User: How does a small binder grip a surface that mixes greasy side chains, charged groups and exposed loop backbone? The target is a BPSL0761 family protein from Comamonadaceae, possibly just one domain of it.

Target: MTVPEERTLAVLQTRIFLQELANAPPKNRVPEAVRQEAIRLLRHYPAPSHLELAHLHAPGWFGPVRGFGT

Starting minibinder: SRDILRRRLRNLLRNLRRRMSPEDIRRFIRAIRGDPDAQREALEILRRNLGEGGGGPDAIDPDIAHQYALDMYQNFPDIFEEVAEEILREL

The predicted pose of the binder on its target:
Amino acid sequence: MTVPEERTLAVLQTRIFLQELANAPPKNRVPEAVRQEAIRLLRHYPAPSHLELAHLHAPGWFGPVRGFGT
Amino acid sequence: SRDILRRRLRNLLRNLRRRMSPEDIRRFIRAIRGDPDAQREALEILRRNLGEGGGGPDAIDPDIAHQYALDMYQNFPDIFEEVAEEILREL
Repeated sequence: MTVPEERTLAVLQTRIFLQELANAPPKNRVPEAVRQEAIRLLRHYPAPSHLELAHLHAPGWFGPVRGFGT
Repeated sequence: SRDILRRRLRNLLRNLRRRMSPEDIRRFIRAIRGDPDAQREALEILRRNLGEGGGGPDAIDPDIAHQYALDMYQNFPDIFEEVAEEILREL
């Protein structure tokens, strides 16, 4: 079972992963199709401020952004 | 609401201030305000001071903090500048 805090964290960690794919240097050998898909997905992907506001309106679904105290 | 975003950013920057020298918090804030290369380098300032994903409820994840600060600067620059000036003034 995923608690609201875990859901918010998962979204932000996925954003970090997509950013790593989109910005991977040539040495990492990320296929171009994968890079372009990461760029496409990031276009409308939730940012931390969106998740803070989602928490305000739906606290049972999304927790606050954590990882730096209260 | 904008009040929650202001409060959360204030909490973040005060948490960073407690774990970083005054010089490093100034460098971090300046880097977030900089060009994309400086903004990427701001992550290294956090990693150097915080480590990667420390344990416990008070730990600061440098990648999450970096992403949050960038989001606030890029999408709510008035809030970012207000809070950053408050933090810098307290140093």

Advisor: It has to cover the nonpolar patches while supplying partners for the polar groups it takes out of water. Here the site spans helical residues such as the target's Ser49, Glu52 and Leu53, and a loop that includes its Val65 and Phe68. All structures and binding effects discussed here are computed estimates, untested by experiment. Each step is compared with the reference, the best design so far, initially the starting sequence.

User: What does R8F do, in the binder's first helix?

Advisor: Predicted affinity is far lower. Arg8 lies against the target's Glu52, forms a salt bridge with it and hydrogen-bonds to the backbone of target Val65. A phenyl ring can form neither bond, which probably explains the loss, though the variant has no reliable modeled pose.

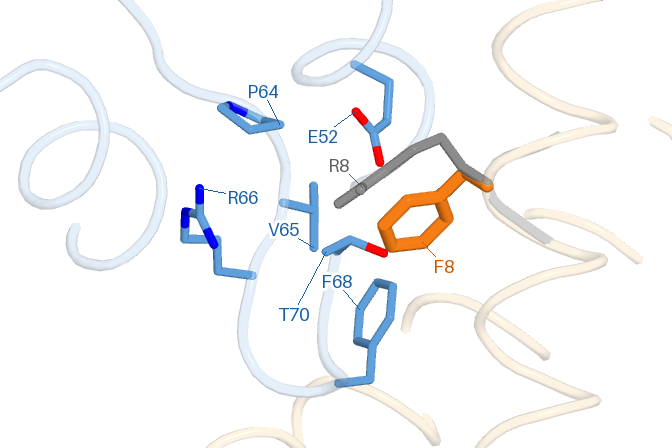
R8F overlaid on the reference pose near target Glu52 and Val65, with the old side chain gray, the new one orange and target residues blue. The close-ups each come from a single predicted structure, whose polar contacts are dashed; only those that persist from model to model count as bonds in the text.

User: And a polar residue there, R8N?

Advisor: This swap is expected to hurt, and the binder's placement becomes uncertain. Asparagine can donate hydrogen bonds, but it is neutral and probably too short to link the target's Glu52 and Val65 as arginine does.

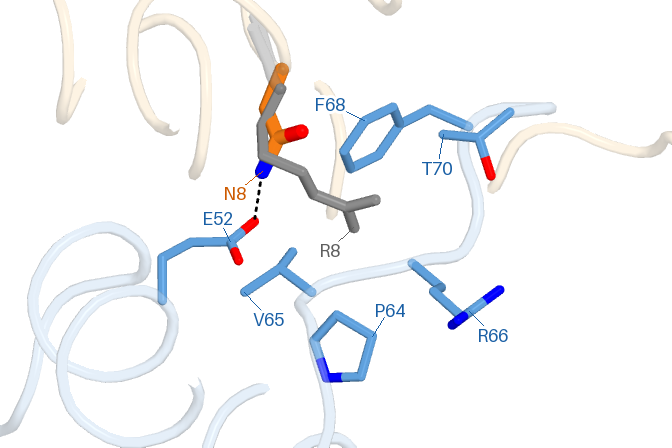
R8N beside target Glu52, Val65 and Phe68.

User: What about L12S, a turn further along that helix?

Advisor: Predicted binding is weaker. The binder's Leu12 rests on target Phe68, and serine still touches the ring but offers little nonpolar surface. Other contacts shift: binder Leu16 reaches Phe68, Ile64 meets target Gly67, and Ala59 forms a backbone hydrogen bond with target Gly69. These apparently fail to compensate, as binder Leu5 leaves target Ser49 and Arg8 loses its packing against Glu52.

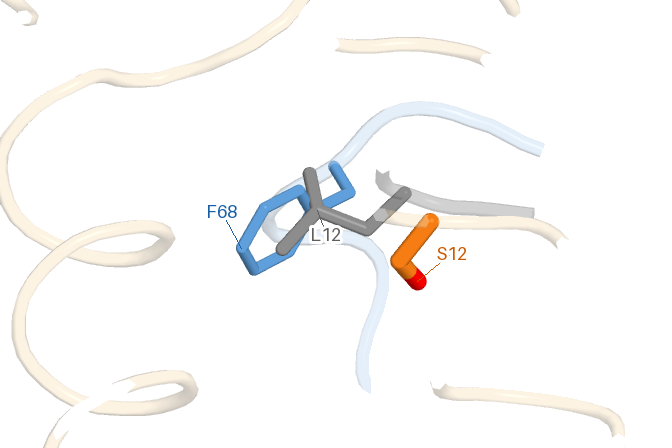
L12S next to target Phe68.

User: How does L5V fare, near the start of the helix?

Advisor: It is expected to reduce affinity sharply. Binder Leu5 nestles against the target's Ser49, Glu52 and Leu53. Valine is also hydrophobic, but shorter and less comfortable in a helix, so it may not fill that space. No dependable pose emerges to confirm this.

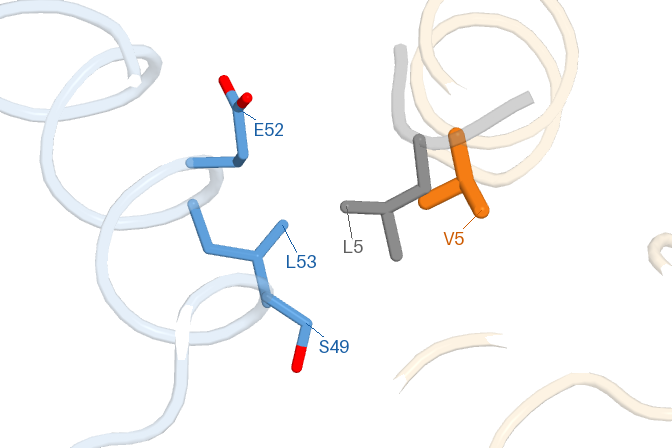
L5V with target Ser49, Glu52 and Leu53.

User: Back at the binder's position 8, what about R8T?

Advisor: The swap is predicted to be very harmful, leaving the docking unresolved. Threonine's short, uncharged side chain cannot reproduce the salt bridge to target Glu52 and is unlikely to reach the Val65 backbone.

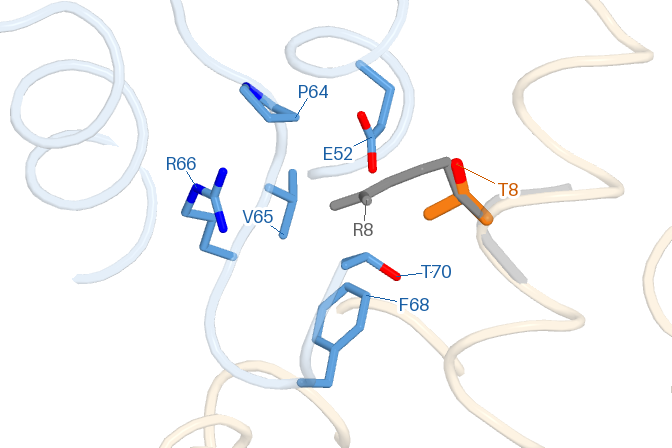
R8T laid onto the reference pose, near target Glu52 and Val65.

User: What happens with L12Y?

Advisor: Predicted affinity is lower. Tyrosine keeps leucine's contact with target Phe68, but the binder's Asn15 loses its hydrogen bond to that residue's backbone. Perhaps the larger ring nudges the loop. Taken with serine, this suggests that leucine's size and shape suit the spot.

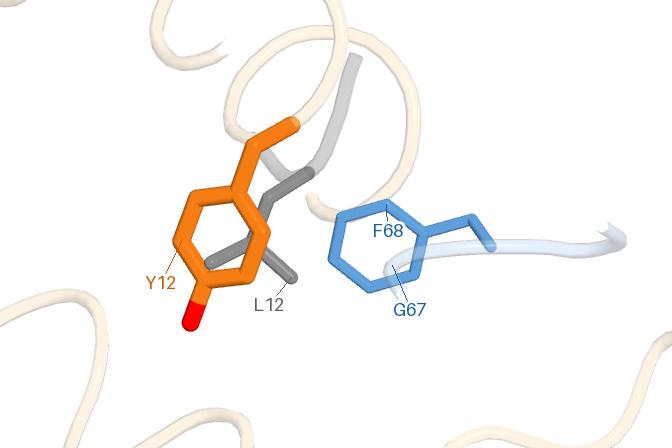
L12Y beside target Gly67 and Phe68.

User: And D71L, in the binder's fourth helix?

Advisor: It is expected to hurt a great deal. Asp71 sits against the target's Ala47, Pro48 and Ser49, hydrogen-bonding to both the backbone and the side chain of Ser49. Leucine has a similar shape but cannot accept those bonds, so it would likely leave polar groups unpaired. The variant cannot be placed with confidence.

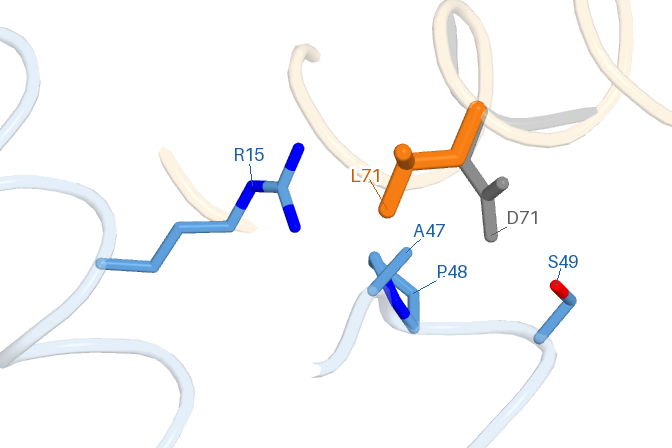
D71L superimposed on the reference pose, with target Arg15, Ala47, Pro48 and Ser49.

User: What does R8H give?

Advisor: Much weaker predicted binding, with no trustworthy pose. Histidine is shorter than arginine and mostly uncharged at neutral pH. Like the other replacements, it seems to lack the combination of reach and charge that engages the target's Glu52 and Val65 together.

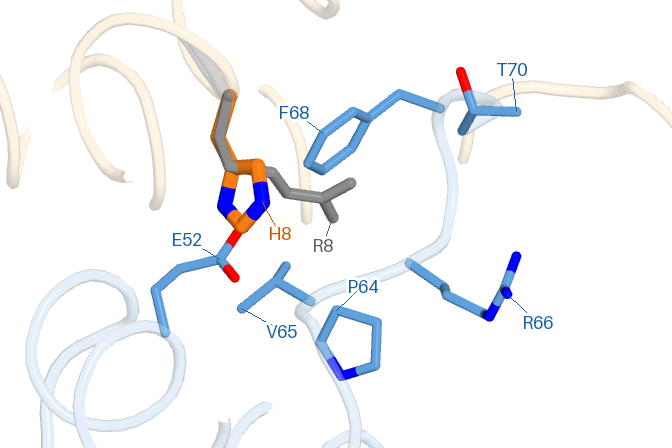
R8H placed on the reference pose, close to target Glu52 and Val65.

User: How about L5A?

Advisor: Predicted affinity drops steeply, and the binding mode is uncertain. Alanine favors helices, so the shared problem with valine is more likely lost bulk against the target's Ser49, Glu52 and Leu53.

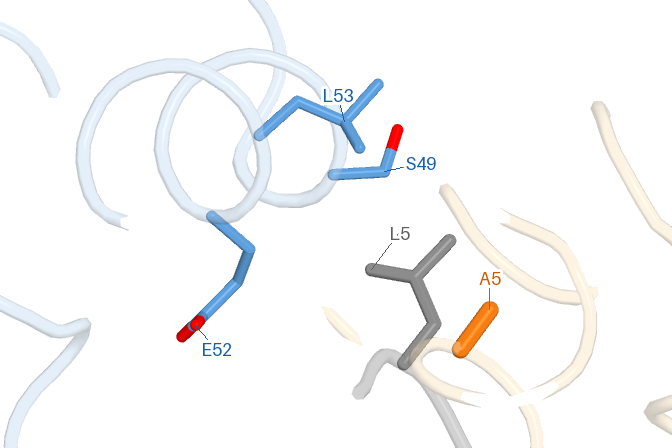
L5A facing target Ser49, Glu52 and Leu53.

User: What is the effect of F76S, in the loop after the binder's fourth helix?

Advisor: It is predicted to be highly harmful. Phe76 leans on target Ser49, and serine would remove most of that covering surface. This contact alone hardly explains so large an effect. The ring may also support the binder's fold, but there is no convincing pose to judge from.

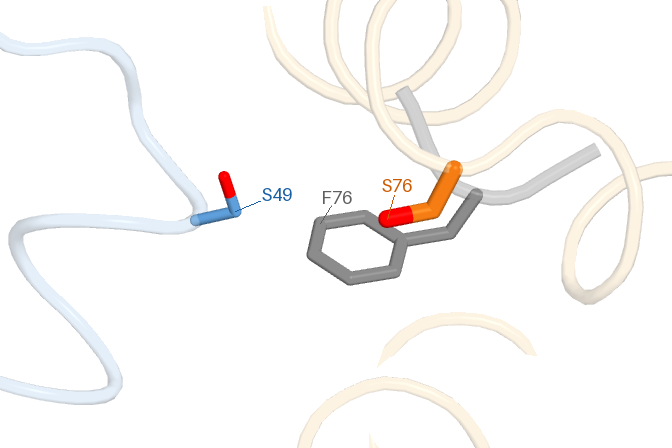
F76S near target Ser49.

User: And D61F, in the loop before that helix?

Advisor: Predicted binding is far weaker, and the complex is poorly defined. Binder Asp61 hydrogen-bonds to target Gly67 backbone to backbone, which phenylalanine could do in principle, so the contacts do not explain the result. Aspartate often stabilizes turns and helix starts, and may do so here.

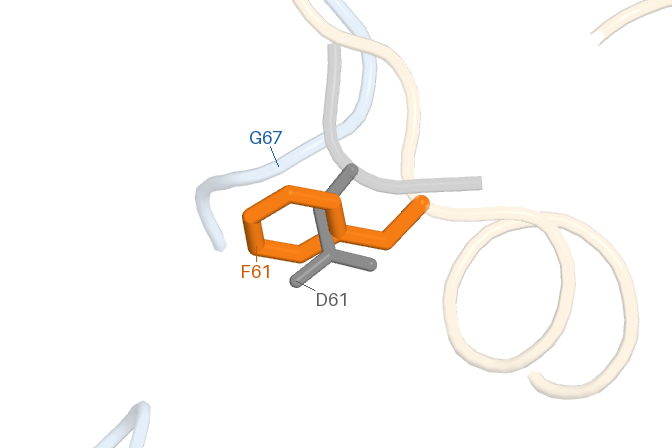
D61F beside target Gly67.

User: What about N15M, in the first helix?

Advisor: The swap is expected to reduce affinity greatly. Binder Asn15 hydrogen-bonds to the backbone of target Phe68. Methionine gives up that bond, and its flexible chain may offer too little packing in return, though its position cannot be modeled reliably.

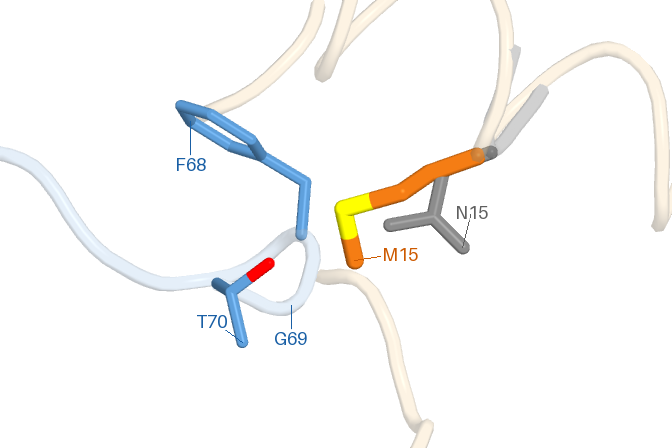
N15M overlaid on the reference pose, by target Phe68, Gly69 and Thr70.

User: How does L5R turn out?

Advisor: Predicted affinity is much lower, again without a credible pose. One could imagine arginine pairing with target Glu52, but it also puts a charge where leucine meets the nonpolar Leu53. The position seems to need both hydrophobicity and sufficient size.

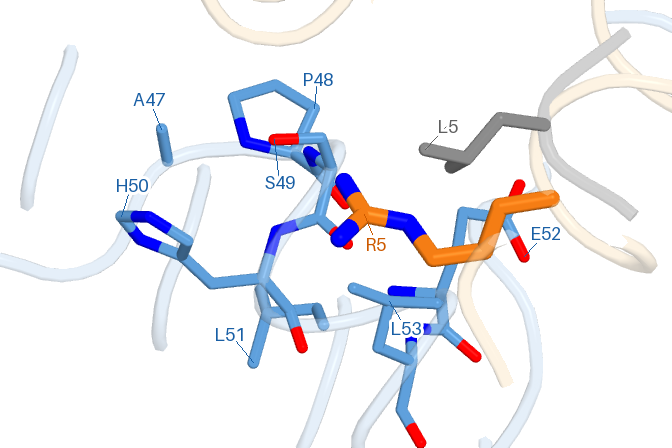
L5R laid onto the reference pose, near target Ser49, Glu52 and Leu53.

User: And D71Y?

Advisor: It is expected to hurt badly, and the placement is unreliable. Tyrosine has a hydroxyl, but at the far end of a bulky ring, probably out of position for aspartate's bonds to target Ser49. As with leucine, the compact carboxylate appears hard to replace.

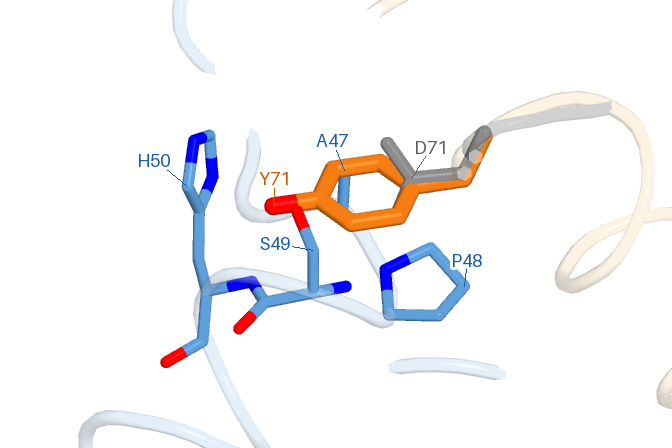
D71Y superimposed on the reference pose, with target Ala47, Pro48, Ser49 and His50.

User: What does N11Q do, in the first helix?

Advisor: It is expected to enhance affinity, and this design becomes the reference. Binder Asn11 only grazes target Thr70, whereas Gln11 hydrogen-bonds to the backbone of target Gly69. The extra methylene presumably brings the amide within reach. Binder Arg8 also gains contact with target Phe68, and binder Asp58 forms a hydrogen bond to Thr70.

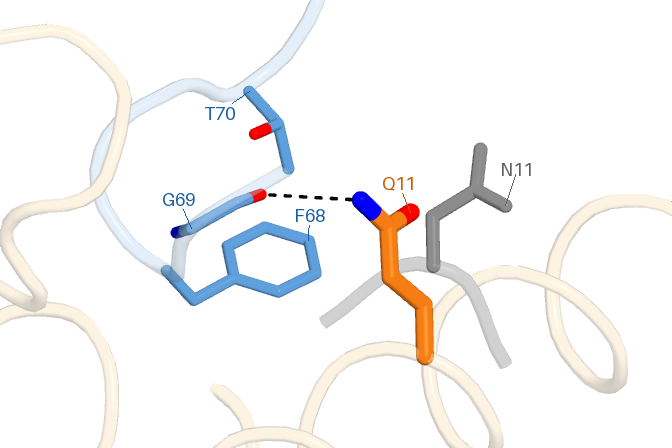
N11Q alongside target Phe68, Gly69 and Thr70.

User: On that background, what about R40K in the third helix?

Advisor: The swap is predicted to be harmless, with no real gain. Binder Arg40 touches target Asn23, and lysine does the same, so either long, positive side chain seems adequate. The reference keeps arginine.

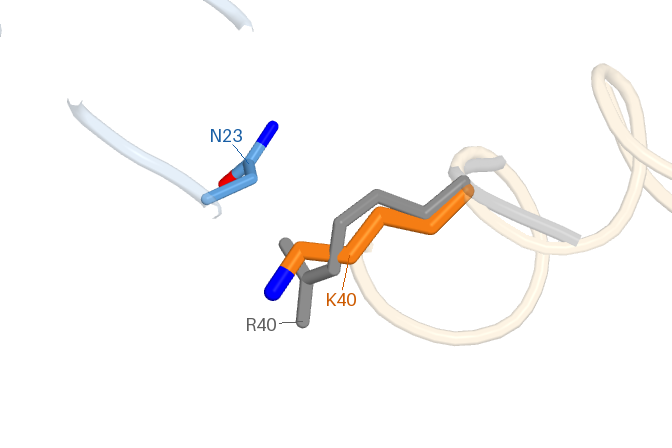
R40K next to target Asn23.

User: And N15F?

Advisor: Predicted affinity is higher, so it joins N11Q in the reference. Binder Phe15 trades asparagine's hydrogen bond for packing against target Phe68. Binder Ile60 now touches target Gly67 and takes over the backbone hydrogen bond from Asp61, while the bonds from Gln11 to Gly69 and from Asp58 to Thr70 disappear.

Since methionine fared poorly, hydrophobicity alone seems insufficient, and a rigid aromatic ring may fit Phe68 better. Methionine was tried without Gln11, however, so the comparison is imperfect.

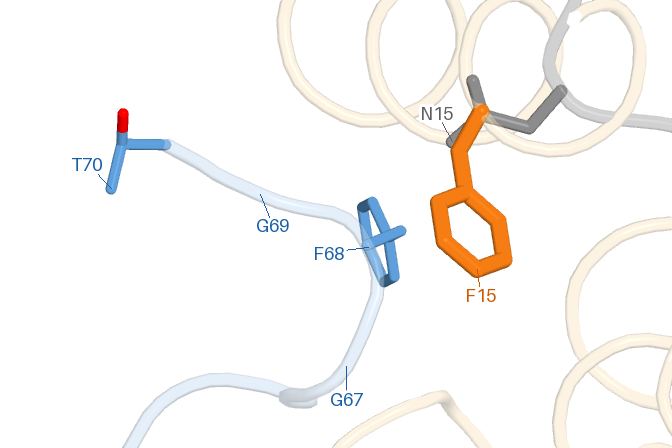
N15F with target Gly67, Phe68, Gly69 and Thr70.

User: Which design comes out best overall?

Advisor: The one carrying N11Q and N15F. Its predicted binding is far stronger than the starting design's, and its interface is modeled with confidence.

Final design: SRDILRRRLRQLLRFLRRRMSPEDIRRFIRAIRGDPDAQREALEILRRNLGEGGGGPDAIDPDIAHQYALDMYQNFPDIFEEVAEEILREL

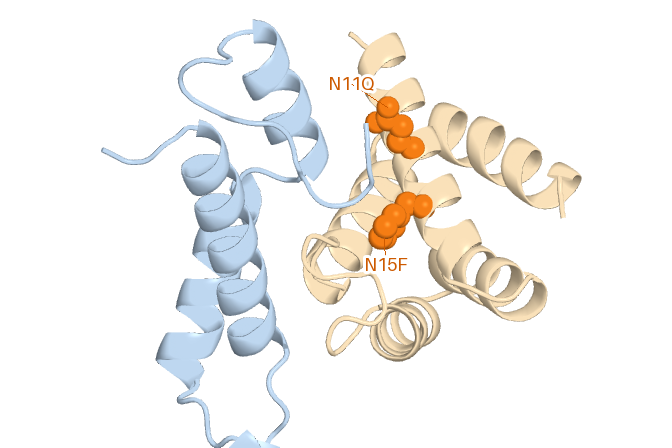
The whole final complex, with the target pale blue, the binder pale orange and the side chains changed from the start as orange spheres.

User: What does this target want from a binder?

Advisor: The predictions favor precise polar partners on the helical part of the site. The binder's Arg8 supplies length and charge for target Glu52 and the Val65 backbone, and its Asp71 supplies a compact acceptor for target Ser49. Nearby, they favor leucine at binder position 5, against Ser49 and Leu53, and phenylalanine at 76. The binder's Tyr68 also hydrogen-bonds to Glu52, though it was never varied.

On the loop, they favor surrounding target Phe68 with the binder's Gln11, Leu12, Phe15 and Ile60, even at the cost of some hydrogen bonds. Binder position 40 accepts arginine or lysine.

The predictions argue against shorter or neutral residues at binder position 8, bulky uncharged ones at 71, and smaller or charged ones at 5. They also disfavor serine or tyrosine at 12, methionine at 15, phenylalanine at 61 and serine at 76.